Engineer: How does a binder grip a surface where acidic side chains lie beside nonpolar patches and exposed backbone? That is the problem on this HicB family antitoxin from Lentzea.

The target sequence is: MSAAVHFESYSEGRANLKTLLDAAEQGRVATLRRDRHTAVVVDSDRMRHFLSSVVPSHASVVPENGGWSVFIPGLPVSADGNSFDEAITEMIDALREYAEDWQARLRDAPNHRENWGIVALIVLSTDEQLQAWLVG

The starting 70-residue minibinder is: GISHVIEDPGDPDIDLIEARYNPSTGRLHAAVFFVDGRIQMLTIPLAEEAARDEDRVLAAIRRELERLAQ

Predicted starting complex, target first:
């Protein structure tokens, strides 16, 4: 058997779920085919780290109107606050609302389907990790 | 906070509006998604009472879009 793990059907994947999860934990390529589609099982910390490294936020946090404004070029999310910390907290909340809306209604819409990577990053990250992503 | 998702904004050119209000700053943050794929971001001063009313939020957004179109 190769270092990669693959199951060709739903039934095989279900019967071997532990093997898929163990392979992903070990950093091996783990895939499952169901009908015409193939899914990948990936360790969440590895996926988050990869996404954070290839999709930098390029967030701008600027003083404005006696407070702070935050925006990310190319993402339809902005926030503000009376302090820097409040603006970052509001931005994290706005990012989480966008990620929820994306998954609920936007994922197949024009100009939104390309945002899967950022949405996945938001979902896989803690608030602390998102703060680091915004200011790092 | 106060949030709105307006799926039928009554304008054939607009697909969707998402809005989020920050009561600490008194500002509404809106994203207007047009059917042609363009996205317009807006930041609008608005009273908290008005921000709770979706129709008043939509009206404020329409006024700002008209102002920007000048």
């Amino acid at each position: 058997m190769s270092a990669a793990v693959h199951f060709e059907s739903y039934s095989e994947g279900r019967a071997n779920l532990k093997t898929l999860l163990d392979a992903a934990e070990q950093g091996r390529v783990a895939t499952l085919r169901r009908d015409r589609h193939t899914a990948v099982v990936v360790d969440s910390d590895r996926m988050r780290h990869f996404l954070s490294s290839v999709v930098p936020s390029h967030a701008s946090v600027v003083p404005e109107n006696g407070g702070w404004s935050v925006f990310i070029p190319g993402l339809p999310v902005s926030a503000d606050g009376n302090s820097f910390d409040e603006a970052i907290t509001e931005m994290i909340d706005a990012l989480r609302e966008y990620a929820e809306d994306w998954q609920a209604r936007l994922r197949d819409a024009p100009n939104h389907r390309e945002n899967w990577g950022i949405v996945a990053l938001i979902v896989l990250s803690t608030d602390e990790q998102l703060q680091a992503w915004l200011v790092g | 906070g106060i949030s709105h998702v307006i799926e039928d904004p009554g304008d054939p050119d607009i697909d969707l509006i998402e809005a989020r209000y920050n009561p600490s700053t008194g500002r509404l943050h809106a994203a207007v998604f047009f059917v042609d794929g363009r996205i317009q971001m807006l930041t609008i001063p608005l009273a908290e009472e008005a921000a709770r009313d979706e129709d008043r939020v939509l009206a404020a957004i329409r006024r700002e879009l008209e102002r920007l179109a000048q």

Analyst: Binder strands lie across the target's acidic helix face (E90, D93, E97, D101), its strand around D80, and loops around P76 and N111. Every structure and binding effect here is computed, not measured.

Engineer: True or false: giving the binder T25R and H29M would favor binding.

Analyst: False; it is predicted to disfavor binding heavily. Loop residue T25 and strand residue H29 both hydrogen-bond to target D80, and H29 also to S78. Methionine cannot replace those bonds and arginine may be too long, but the mutant has no reliable pose to examine.

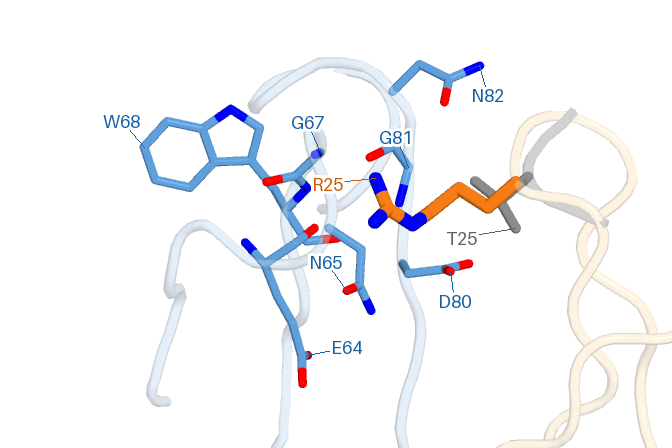
T25R is overlaid on the earlier pose near target N65, D80 and N82, with the old side chain gray, the new orange and the target blue. Throughout, dashed lines are the polar contacts of just the one model drawn; the text goes by what most predictions agree on, which may be fewer bonds.

Engineer: Predict the consequence of S24N with T25Y.

Analyst: Probably much weaker engagement, with no dependable pose. In the starting design, S24 hydrogen-bonds to target E86 and, through its backbone, N82, while T25 nestles against D80 and G81. Larger residues may crowd this loop.

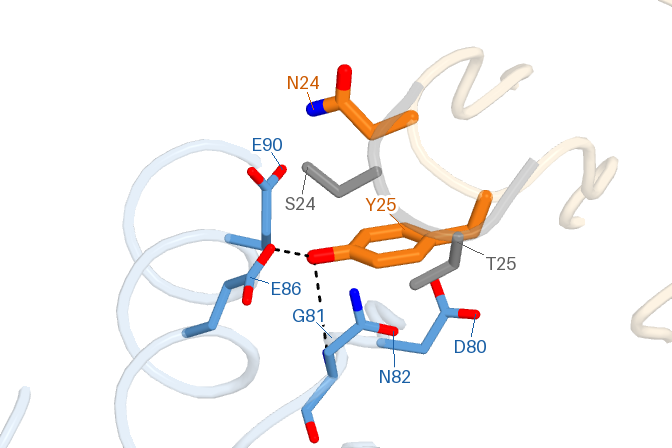
S24N and T25Y are shown with target D80, G81, N82 and E86.

Engineer: Does E7D enhance binding?

Analyst: No, predicted binding is essentially unaltered. The shorter acid keeps this loop's salt bridge to target R105, so either length appears to serve. Binder F33 gains contact with target L106, but the starting design remains the current lead.

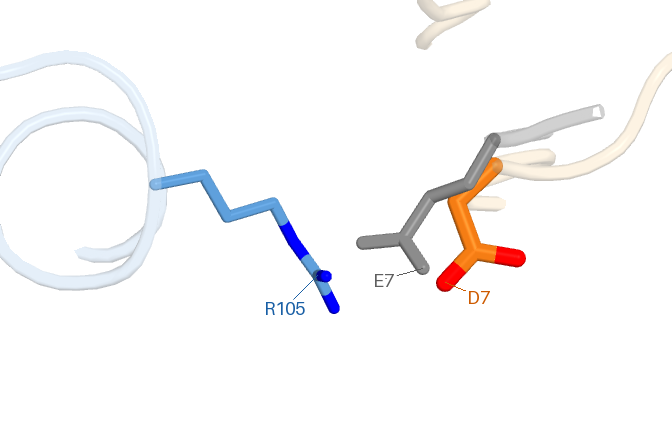
E7D is shown with target R105.

Engineer: True or false: the V5I, G37L mutant would outperform the current lead.

Analyst: True, it is predicted to, and both substitutions carry forward. On the binder's fourth strand, L37 keeps glycine's backbone hydrogen bond to target N111 and adds packing against P110 and N111. I5 only grazes target D101 and R105, whereas valine rested on R105. Leucine's added nonpolar contact is the likelier cause, though it is not tested alone.

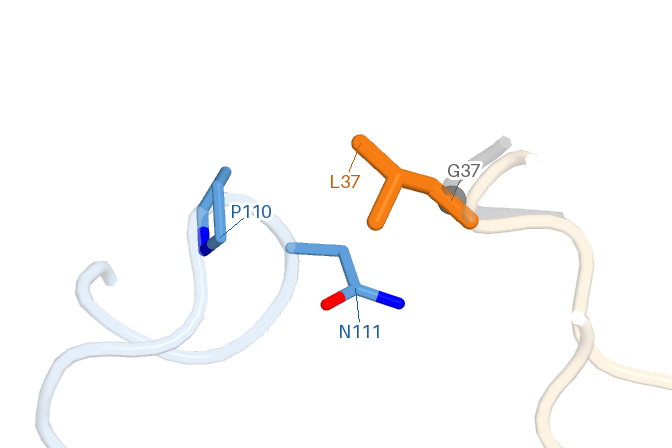
G37L is shown with target P110 and N111.

Engineer: How would binding shift with R20K, S24D and M41T?

Analyst: It would likely weaken sharply; no credible pose emerges. R20, on the second strand, forms salt bridges with target E90, D93 and E97, which lysine may span less well. S24D brings an acid near target E86, and M41T shortens a side chain covering target P76 and V77. Any could be responsible.

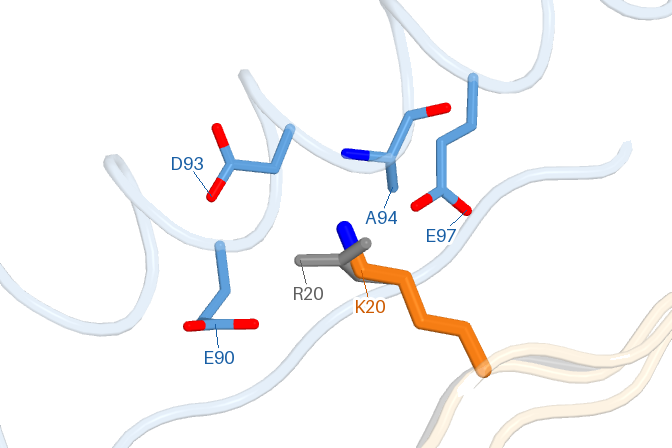
R20K is overlaid on the earlier pose with target E90, D93, A94 and E97.

Engineer: What do E18Y, R20H and S24Y do to binding?

Analyst: They greatly weaken predicted binding and leave the pose uncertain. Replacing E18 removes a like charge beside target D101, but any relief may be outweighed by losing R20's charge or putting a ring into the S24 loop.

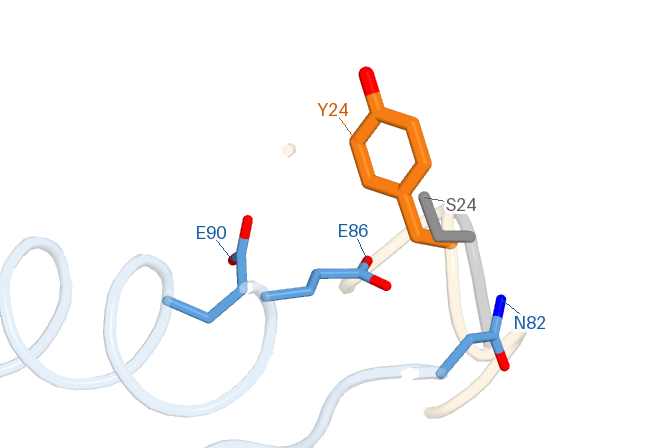
S24Y is overlaid on the earlier pose with target N82, E86 and E90.

Engineer: True or false: R20F with R27E would favor binding.

Analyst: False; the prediction is far worse, without a trustworthy pose. Phenylalanine cannot form R20's salt bridges, and R27, which touches target N65 from the third strand, becomes an acid near D80. Both plausibly spoil the charge match.

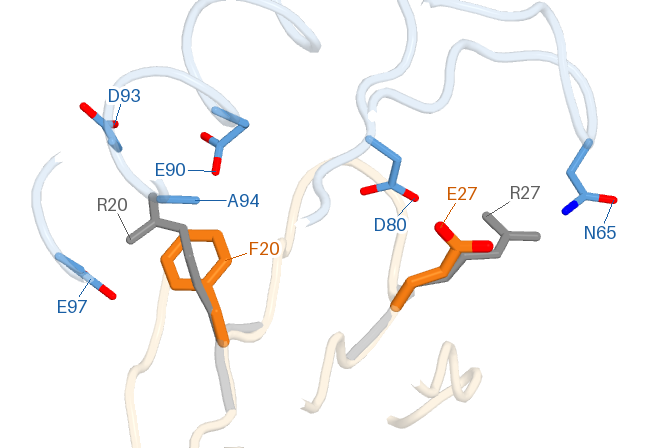
R20F and R27E are overlaid on the earlier pose with target N65, D80, E90, D93 and E97.

Engineer: Predict the consequence of L16M, H29Y and A31N.

Analyst: Probably far weaker engagement, and the pose is unresolved. In the current lead, L16 leans on target R105, A31 skims P76, and H29 bonds to S78 and D80. Tyrosine may not fit histidine's niche, though the effects cannot be separated.

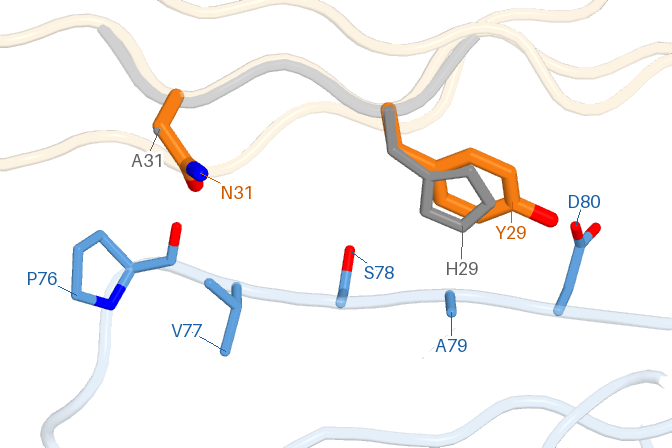
H29Y and A31N are overlaid on the earlier pose along target P76 to D80.

Engineer: Does the L16Y, F33V mutant enhance binding?

Analyst: No, it markedly reduces predicted binding. Y16 keeps target R105 and adds L106 contact and a hydrogen bond to D101. However, F33 lay against target P76 and H112, whereas valine only brushes H112, and binder L37 loses P110. Those losses may outweigh the gains.

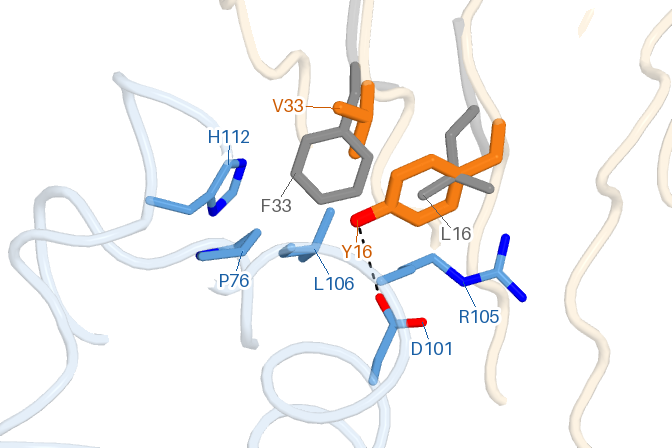
L16Y and F33V are shown with target P76, D101, R105, L106 and H112.

Engineer: True or false: R20H with F33I would outperform the current lead.

Analyst: False, it is expected to underperform badly. H20 hydrogen-bonds to target E90 and touches A94, but the salt bridges vanish. I33 keeps target P76 and loses H112. Binder S3, L16 and E18 also lose helix contacts, suggesting wider loosening.

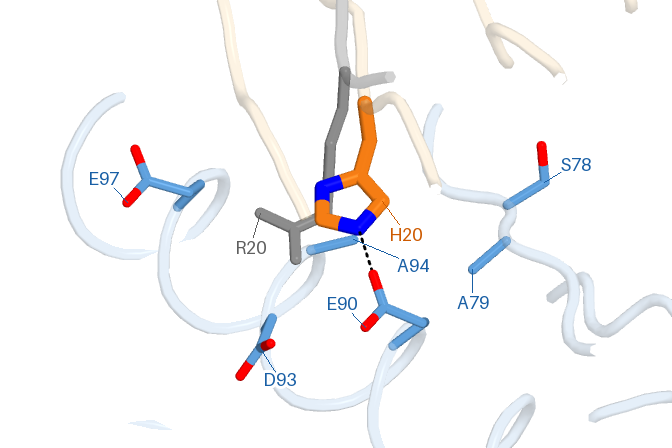
R20H is shown with target E90, D93, A94 and E97.

Engineer: How would binding shift with E18P, R20S and R27Y?

Analyst: It would likely weaken severely, with no convincing pose. Serine is too short and neutral to replace R20, proline can distort the strand at 18, and tyrosine removes a positive charge near target N65.

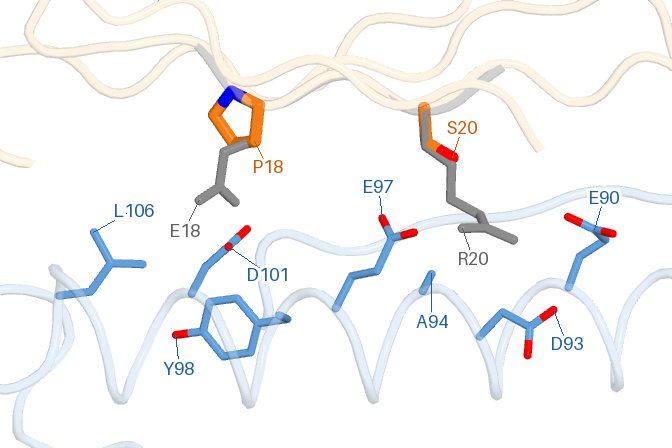
E18P and R20S are overlaid on the earlier pose with target E90, D93, E97 and D101.

Engineer: What does R20H do alone?

Analyst: It weakens predicted binding greatly. Only a hydrogen bond to target E90 replaces arginine's salt bridges and packing. Histidine is shorter and mostly neutral, so this acidic patch appears to need reach and charge, consistent with every mutant altered here.

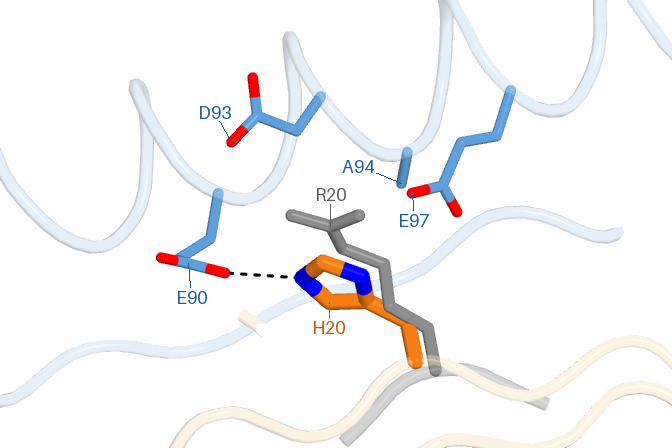
R20H is shown beside target E90, D93, A94 and E97.

Engineer: True or false: I5V with M41I would favor binding.

Analyst: False; it is predicted to disfavor binding. Position 5 grazes the same target residues either way. I41 keeps target P76 but loses V77, although binder A31 gains P76 contact. Methionine's reach may matter on the fourth strand.

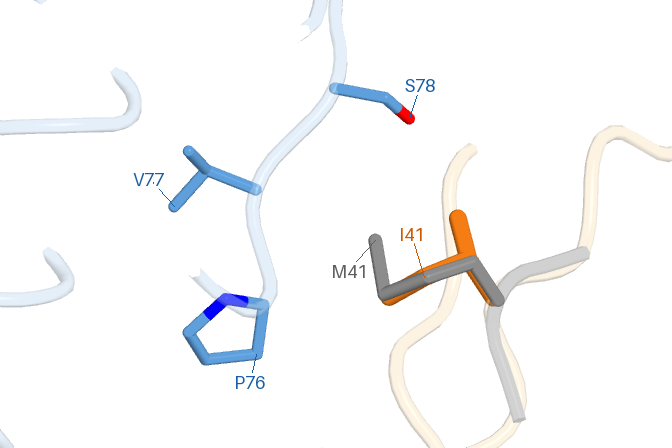
M41I is shown with target P76, V77 and S78.

Engineer: Predict the consequence of G1H, E18L and I39M.

Analyst: Probably stronger engagement, and this mutant becomes the current lead. H1 touches target D93, where glycine had no stable contact. L18 trades likely repulsion from target D101 for packing on Y98, and M39 extends beyond P76 to G74 and L75. Binder I5 and A31 gain contacts, while L16 loses target R105 and R20 loses its E90 bridge and E97 packing. Less repulsion and more nonpolar coverage could explain it, but no substitution earns sole credit.

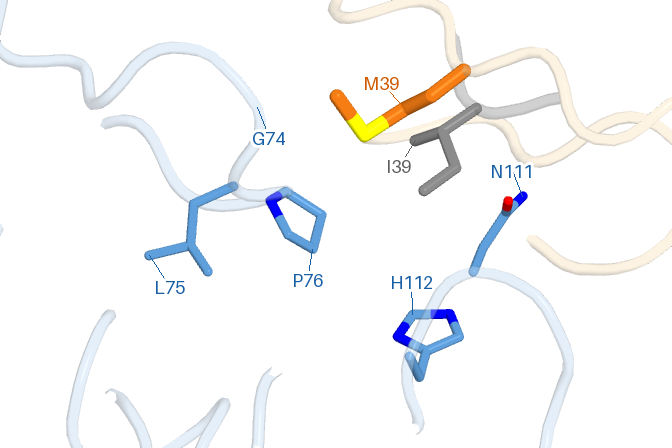
I39M is shown with target G74, L75 and P76.

Engineer: Does R27K with M41F enhance binding?

Analyst: No, predicted binding drops steeply. R27 rests on target D80 in the current lead, whereas lysine scarcely reaches it. F41 retains target P76 and V77, but binder M39 loses G74 and L75, perhaps displaced by the rigid ring.

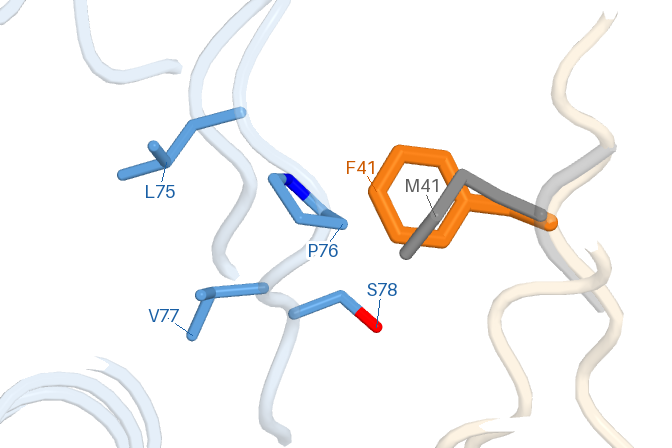
M41F is shown with target L75, P76, V77 and S78.

Engineer: True or false: F33D would outperform the current lead.

Analyst: True, it is predicted to, and it is kept. This third-strand residue gives up target P76 but touches N111 and hydrogen-bonds to H112, a bond unavailable to phenylalanine, valine or isoleucine. Binder F34 gains a backbone bond to N111, and L18 now reaches target P76 and L106, though L37 loses its N111 packing. The loop seems to welcome a polar partner while leucine covers the proline.

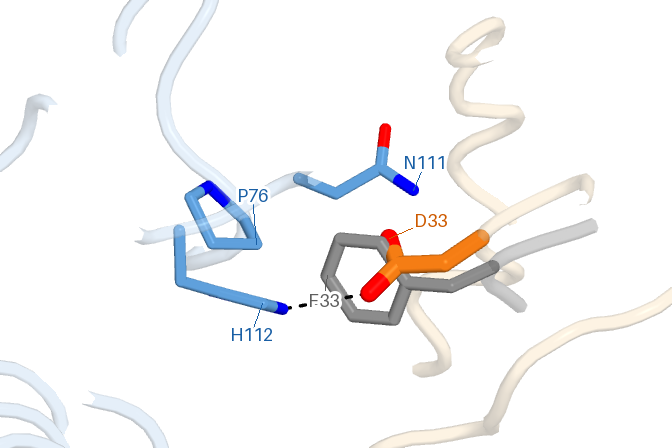
F33D is shown with target P76, N111 and H112.

Engineer: Which design is best overall?

Analyst: The one combining G1H, V5I, E18L, F33D, G37L and I39M, predicted to bind far better than the start, with a confidently modelled interface.

Its sequence is: HISHIIEDPGDPDIDLILARYNPSTGRLHAAVDFVDLRMQMLTIPLAEEAARDEDRVLAAIRRELERLAQ

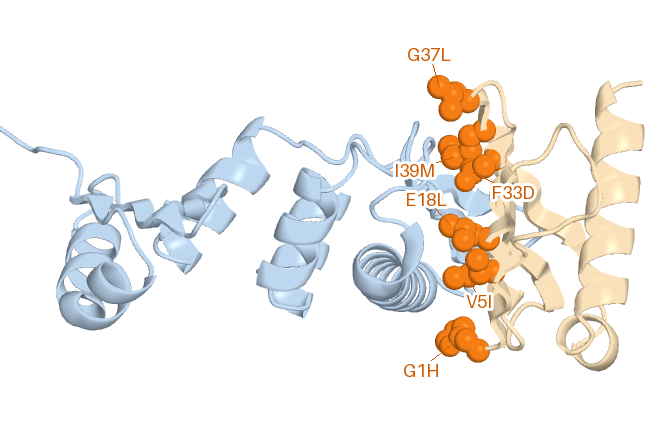
The final complex shows the target in pale blue, the binder in pale orange and the changed side chains as orange spheres.

Engineer: What does this target want from a binder?

Analyst: The predictions favor arginine at binder position 20 against the acidic helix, and small polar residues at 22, 24 and 25, with histidine at 29, along target S78 to N82. They favor leucine at 18 against target P76, Y98 and L106, leucine at 37 on P110, flexible methionines at 39 and 41 over G74 to V77, aspartate at 33 for H112, and either acid at 7 for R105.

They disfavor replacing R20 and, less certainly because those substitutions come in groups, enlarging 24 or 25, changing R27 or H29, or putting branched or aromatic side chains at 41.